Student: The target is the HTH-type transcriptional regulator ImmR, from Clostridia.

Target sequence: MSVGDHIKNARKSVGMTQKELAEKCGAAEITIRQYESNKREPRNDQLMKIARILNVELYDLLGYTAPEQKEHVQKARSQVLQDRMAEREKKTVSLETQITRSQETVLQYMESLNGNGQAEAIRLVELLTKIPEYKKERK

Starting binder sequence: SNKEEIIYKLSYAEVVLQEIIEAKENGEPIDELLEEFKNIAKKYYGLTEEEVKEFDSILKTIKKYIENGDYKEAKELMLLFIHRVLKSKIKRQ

This is the structural model for those sequences.
């Protein structure tokens, strides 16, 4: 079914004439007739307004909420939420792993230094912590 | 199926936009989040150069809707844009 068919069905379901819908939209009656016959496509703002006037969701006018498809829409939303939560968790784990690798690398360098070298490395790291640009921003 | 993939891709945009709305309600700036979504959307939906230009304009309007608390309008405008992009790709095949 087309967008025009969905507009017509929604309009009839609330008992509204084409003239009444046109008046509420600020459009000519012929314009509503052209929408419903698919001779003219509503602009975004008009389609959004028609959805409000007819008290339906925009998904309904686009044909995504037929009864057998409502479950698919809810399932898709739930799956998207799960996928995005998993992506955030992977990003967090990857960042934590990267911090660990940096720490391991520093320990490897420290092990290659004698006691004087290790003391100097600690002093250099301490100096870096006093530079505001190098401090962590999170508290 | 092809219809389930389309519904998933539409739902993706709605979910991302809802996350941006929640960030705004928590007092967080949303400009970077909208820019990040635009960059993801270029690749994810395969936007043409003309569609990217339209998306830039639409995102400015969506930002204004979000800042004014007009969240339903923001979601609807996004839905309409993505719907037309996905429909145009089907016709080109």
């Amino acid at each position: 079914m087309s967008v025009g068919d969905h507009i017509k069905n929604a309009r009839k379901s609330v008992g509204m004439t084409q003239k009444e819908l046109a008046e509420k939209c600020g459009a000519a009656e012929i314009t509503i007739r052209q929408y419903e016959s698919n001779k003219r496509e509503p602009r975004n703002d008009q389609l959004m307004k028609i959805a409000r006037i007819l008290n339906v969701e925009l998904y309904d006018l686009l044909g995504y909420t037929a009864p057998e498809q409502k479950e698919h829409v809810q399932k898709a939303r739930s799956q998207v939420l799960q996928d995005r939560m998993a992506e955030r968790e992977k990003k967090t784990v990857s960042l934590e792993t990267q911090i660990t690798r940096s720490q391991e690398t520093v320990l490897q360098y420290m092990e290659s230094l004698n006691g004087n070298g290790q003391a100097e490395a600690i002093r250099l790291v301490e100096l870096l912590t006093k530079i505001p640009e190098y401090k962590k921003e999170r508290k | 199926s092809n219809k389930e993939e389309i519904i998933y891709k539409l739902s993706y945009a709605e979910v991302v936009l809802q996350e941006i709305i929640e960030a705004k309600e928590n007092g967080e700036p949303i400009d970077e989040l909208l820019e990040e979504f635009k960059n993801i959307a270029k690749k994810y939906y395969g936007l043409t150069e003309e569609e990217v230009k339209e998306f830039d304009s639409i995102l400015k309007t969506i930002k204004k809707y979000i800042e004014n608390g007009d969240y339903k309008e923001a979601k609807e405008l996004m839905l309409l844009f993505i719907h037309r992009v996905l429909k145009s790709k089907i016709k080109r095949q």

Tutor: All the structures and binding effects we discuss are predicted rather than measured.

Student: What does phenylalanine in place of the binder's Val15 do?

Tutor: It scores level with the starting design, which remains our reference, the best design so far. Valine, on helix 1, rests against the target's Val80 and Leu81. The larger ring keeps Val80 and trades Leu81 for Arg77, so the added bulk seems only to move the contact.

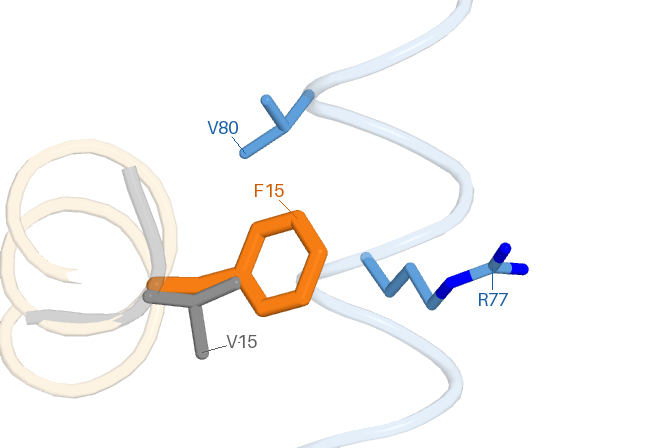
Phenylalanine in place of Val15, with the old side chain gray, the new one orange, and target Arg77 and Val80 blue. Here and below, any dashes link polar atoms that lie close in one sampled model; the text counts only contacts that most of the models share.

Student: And alanine in place of Ser11, with tryptophan in place of Tyr12?

Tutor: The predicted effect is neutral. Alanine touches the target's Ala76 and Arg77, as serine does. Tryptophan keeps target Val80 but gives up tyrosine's packing and hydrogen bond with target Arg84. Neither hydroxyl appears essential here.

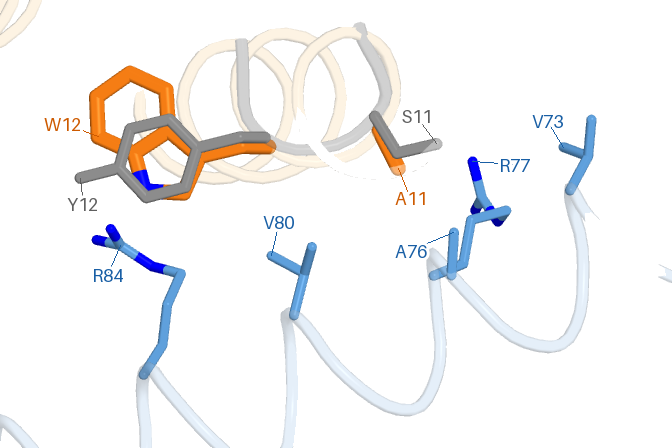
Alanine in place of Ser11 and tryptophan in place of Tyr12, with target Ala76, Arg77, Val80 and Arg84.

Student: What about leucine in place of Glu4?

Tutor: The calculation has no real preference. Leucine leans on the target's His72, which glutamate only grazes, but the binder's Ile7 loses that same histidine. The changes may cancel.

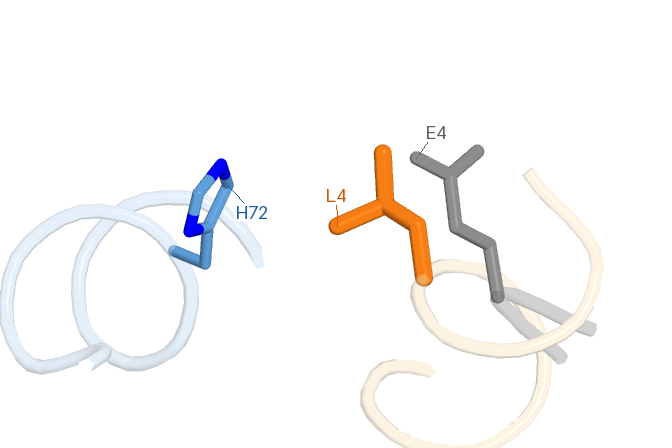
Leucine in place of Glu4, with target His72.

Student: How about threonine in place of Glu4, phenylalanine in place of Tyr12 and serine in place of Leu80?

Tutor: That is a large predicted loss. The binder cannot be placed reliably, so its new contacts are unknown. In the reference, Leu80 on helix 4 sits among the target's Asn44, Met48, Leu58 and Leu62. A small polar serine plausibly suits that mostly oily patch poorly, though the other swaps may contribute.

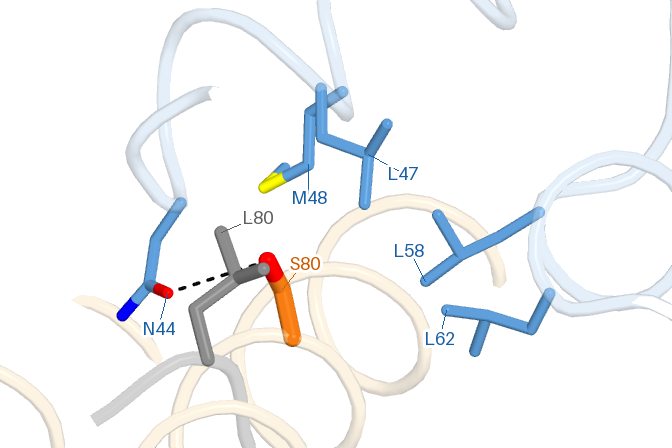
Serine in place of Leu80, with target Asn44, Met48, Leu58 and Leu62.

Student: What happens with tryptophan in place of both Lys72 and Leu79?

Tutor: It scores far below the reference, again without a trustworthy pose. The first swap removes the charge that pairs with the target's Glu57. The second puts a bulky ring where leucine fits against target Leu58, Tyr59 and Leu62. Either could be costly.

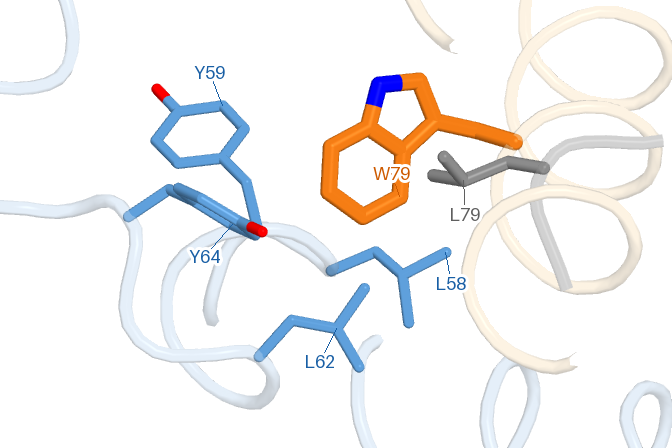
Tryptophan in place of Leu79, with target Leu58, Tyr59, Leu62 and Tyr64.

Student: And alanine in place of Tyr12, with histidine in place of Leu80?

Tutor: The pair is strongly disfavored by the calculation, and the binder's position is uncertain. Alanine lacks the ring that covers the target's Val80 and Arg84, while histidine brings polarity to a largely hydrophobic site. Both contacting helices may suffer.

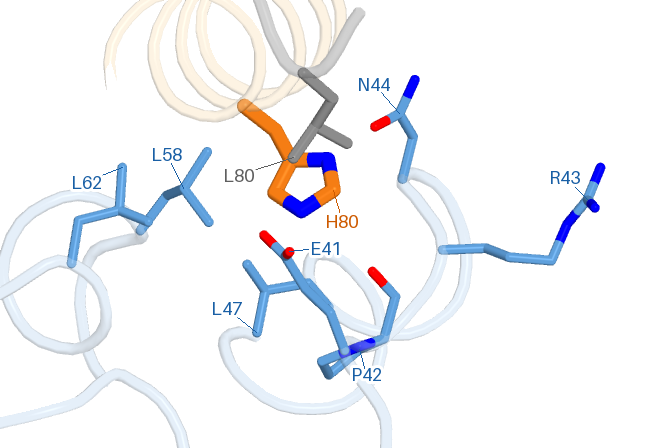
Histidine in place of Leu80, with target Asn44, Leu47, Leu58 and Leu62.

Student: What of leucine in place of Tyr12, valine in place of Leu80 and arginine in place of His83?

Tutor: The predicted effect is negative, with no dependable structure to read. Valine is hydrophobic but shorter than leucine, and arginine replaces a ring that lies against target Leu62 and hydrogen-bonds to target Tyr64. Every swap at Leu80 comes with one at Tyr12, so its importance remains an inference.

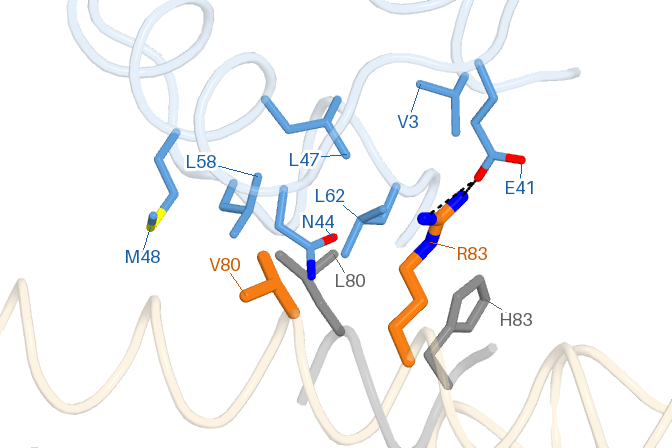
Valine in place of Leu80 and arginine in place of His83, with target Asn44, Met48, Leu58 and Leu62.

Student: What does aspartate in place of Ser11 do?

Tutor: It scores about the same as the reference. Serine's packing against the target's Ala76 and Arg77 gives way to glancing contacts with Pro67, His72, Val73 and Ala76. The binder shifts, and its Tyr8 gains a hydrogen bond to the backbone of target Lys75, perhaps compensating.

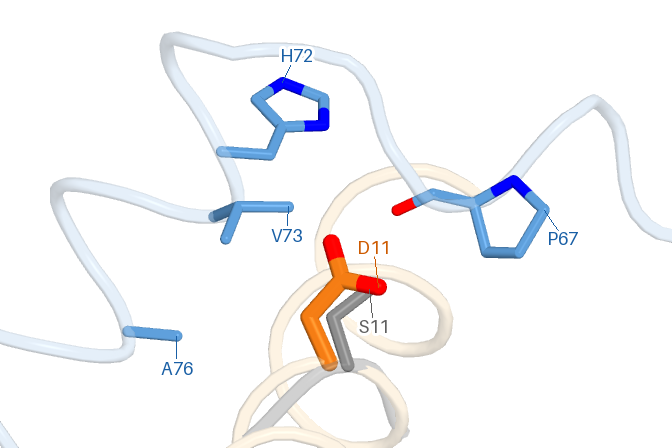
Aspartate in place of Ser11, with target Pro67, His72, Val73 and Ala76.

Student: And leucine in place of Glu4, with tyrosine in place of both Leu79 and Lys87?

Tutor: That is computed to be unfavorable, so the starting design remains the reference. Tyr79 keeps the target's Tyr59 and Leu62 but loses Leu58, and Tyr87 finds no lasting partner. The binder's Glu14 also loses its hydrogen bond to Tyr59. Taken with the tryptophan round, this suggests that large rings fit badly at position 79.

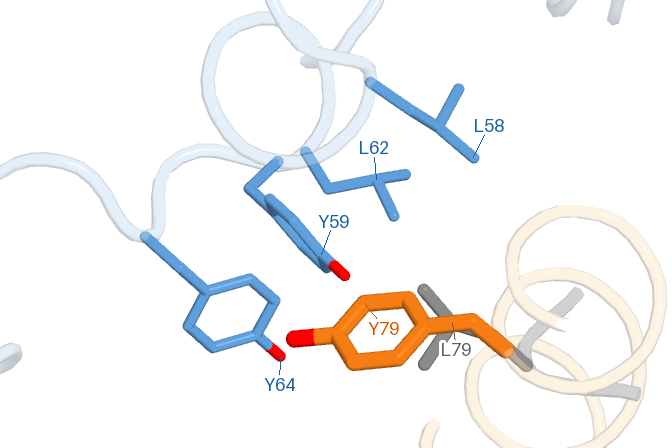
Tyrosine in place of Leu79, with target Leu58, Tyr59, Leu62 and Tyr64.

Student: How about leucine in place of Ile7 and isoleucine in place of Leu79?

Tutor: This is a predicted gain, and both swaps enter the reference. Ile7 touches the target's His72 and Val73, whereas Leu7, in a shifted pose, nestles among Tyr59, Tyr64, Glu68, Gln69 and His72. Ile79 keeps target Leu58 and Tyr59 while releasing Leu62. These side chains are isomers that branch at different carbons, so shape is the likely cause, though neither swap can be credited alone.

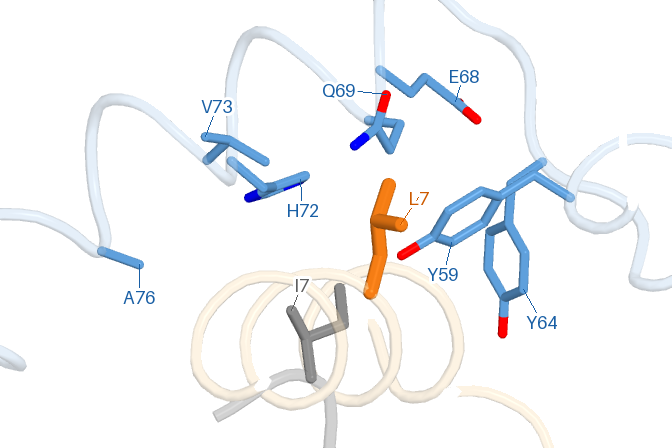
Leucine in place of Ile7, with target Tyr59, Tyr64, Glu68, Gln69, His72 and Val73.

Student: What about arginine in place of Lys3?

Tutor: It scores above the reference and is carried forward. Lysine already lies against the target's Tyr64 and hydrogen-bonds to the backbone of Gly63 in the same loop. Arginine keeps both, adding a backbone hydrogen bond with Tyr64 and a salt bridge to target Glu68. Its longer reach and broad charged group probably help it span loop and helix.

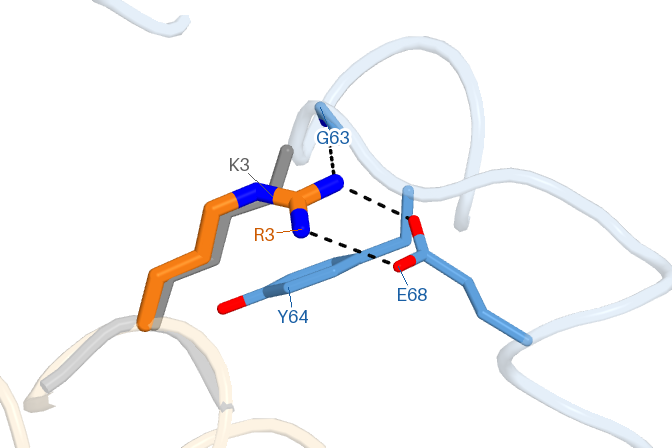
Arginine in place of Lys3, with target Gly63, Tyr64 and Glu68.

Student: And proline in place of Glu4, valine in place of Ile6 and phenylalanine in place of Tyr8?

Tutor: Together they score below the reference. Proline only brushes the target's His72, which Glu4 now rests on, and the binder's Arg3 loses its backbone hydrogen bond with target Tyr64. Contacts at positions 6 and 8 are unchanged. Proline's rigid backbone may disturb the start of helix 1, but this round does not isolate it.

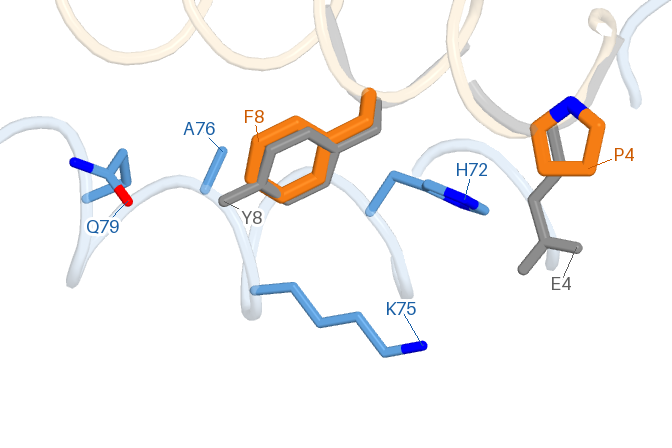
Phenylalanine in place of Tyr8 and proline in place of Glu4, with target His72, Lys75 and Ala76.

Student: What comes of leucine in place of Glu19 and aspartate in place of Glu54?

Tutor: There is essentially no predicted change, so neither is kept. Position 19 exchanges a salt bridge with the target's Arg84 for packing against it, apparently an even trade, since arginine offers a hydrocarbon stem as well as a charge. Position 54, on helix 3, has no stable target contact either way.

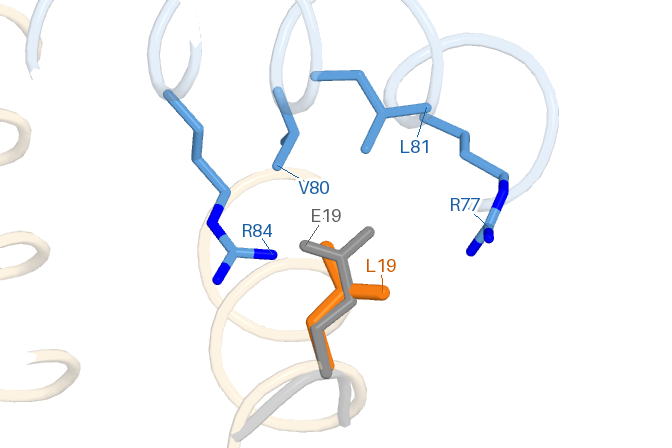
Leucine in place of Glu19, with target Val80, Leu81 and Arg84.

Student: And lysine in place of Glu49?

Tutor: It roughly ties with the reference. Neither side chain on this part of helix 3 consistently reaches the target, which probably explains why reversing the charge matters so little.

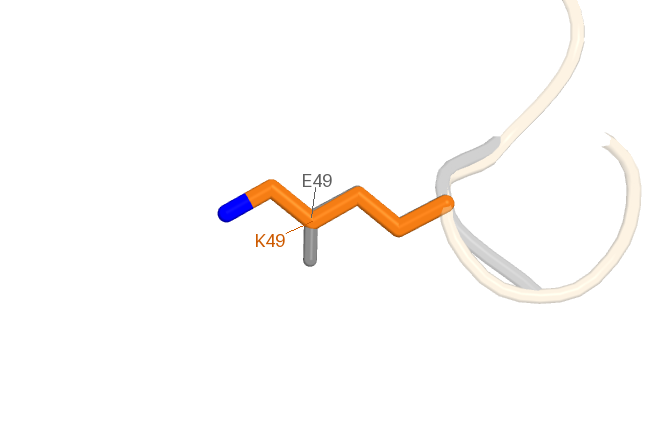
Lysine in place of Glu49, with no target residue near enough to draw.

Student: What does serine in place of Val16 do?

Tutor: The predicted effect is strongly negative. Valine sits against the target's Val80, whereas serine hydrogen-bonds to its Arg84. The pose shifts, and the binder's Arg3 loses its salt bridge to target Glu68 and its backbone bond with Tyr64. The cost may lie in this rearrangement more than in the lost valine contact.

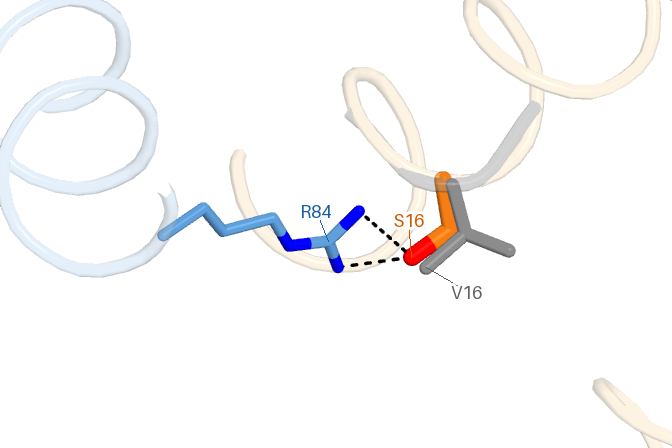
Serine in place of Val16, with target Arg84.

Student: How about phenylalanine in place of Tyr8, arginine in place of Asn39 and asparagine in place of Glu73?

Tutor: The calculation is indifferent, and the reference stands. Phenylalanine preserves tyrosine's contacts with the target's His72, Lys75 and Ala76. Arg39, on helix 2, gains a salt bridge to target Glu87 but approaches the target's positive Lys91. Asn73 turns a salt bridge with target Arg52 into a hydrogen bond. These effects may offset one another.

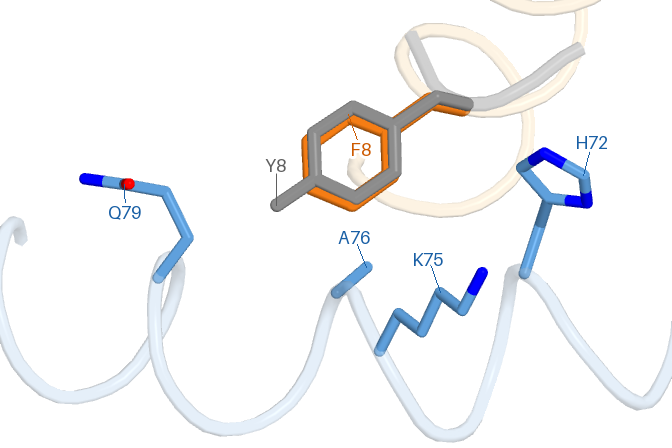
Phenylalanine in place of Tyr8, with target His72, Lys75 and Ala76.

Student: And methionine in place of Arg3?

Tutor: That swap is disfavored by the calculation. Methionine still touches the target's Tyr64, but the hydrogen bonds to that loop and the salt bridge to Glu68 vanish. The binder moves, and its Leu7 loses target Tyr59 and Glu68. A long side chain alone seems insufficient here.

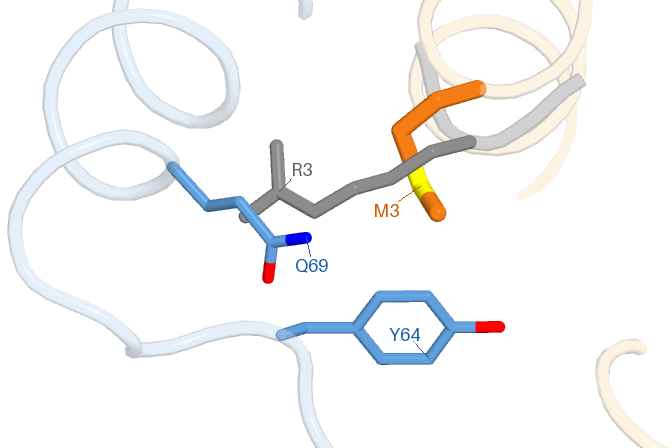
Methionine in place of Arg3, with target Tyr64 and Gln69.

Student: What about serine in place of Val16, leucine in place of Glu19 and tyrosine in place of His83?

Tutor: The combination is computed to be favorable and becomes the reference. Tyr83 keeps histidine's contact with the target's Leu62 and also reaches its Val3, while the binder's Leu80 gains target Leu47. Leu19 again trades the salt bridge to target Arg84 for packing, and Ser16 merely skims target Val80.

Tyrosine is a tempting explanation, since Ser16 alone is a large predicted loss and the earlier Leu19 round is neutral. But the swaps may interact: leucine against Arg84 might keep serine from bonding there and shifting the pose.

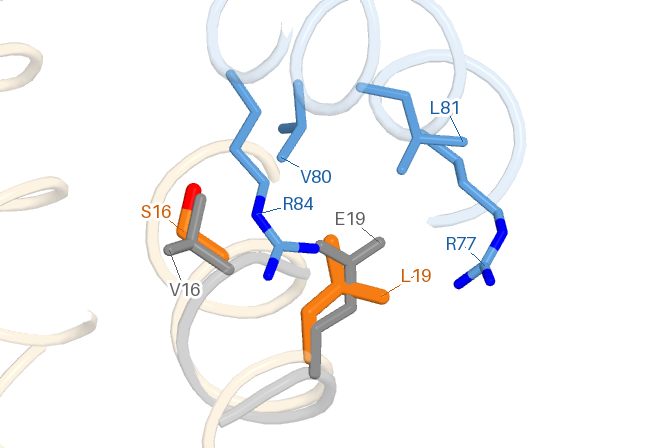
Leucine in place of Glu19 and serine in place of Val16, with target Val80, Leu81 and Arg84.

Student: Which design is best overall?

Tutor: This one, which scores far above the start and has a confidently predicted interface. It carries Arg3, Leu7, Ser16, Leu19, Ile79 and Tyr83.

Final binder sequence: SNREEILYKLSYAEVSLQLIIEAKENGEPIDELLEEFKNIAKKYYGLTEEEVKEFDSILKTIKKYIENGDYKEAKELMILFIYRVLKSKIKRQ

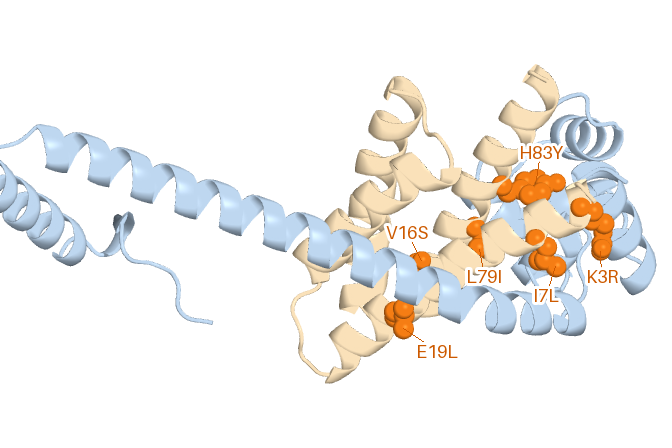
The final complex, with the target pale blue, the binder pale orange and side chains that differ from the start as orange spheres.

Student: So what does this target want from a binder?

Tutor: On helix 1, the predictions favor arginine at position 3, joining the target's Gly63 and Tyr64 loop to Glu68. That is the best-isolated preference, since lysine and methionine both score below it. The favored design also has leucine at 7 beside target Tyr59 and Tyr64, a ring at 8 against His72, Lys75 and Ala76, and nonpolar surfaces at 12, 15 and 19 along Val80 and Arg84.

On helix 4, they favor branched hydrophobic residues at 79 and 80 around the target's Leu58, with tyrosine at 83 reaching its Val3 and Leu62, though this evidence comes from combined swaps. Modelled salt bridges flank the site, from binder Lys72 to target Glu57 and from binder Glu36 to target Arg84 and Arg88.

The predictions tentatively argue against large rings at 79, small or polar residues at 80 and proline at 4, and strongly against serine at 16 on its own. They favor judging a new contact by what happens to the rest of the interface.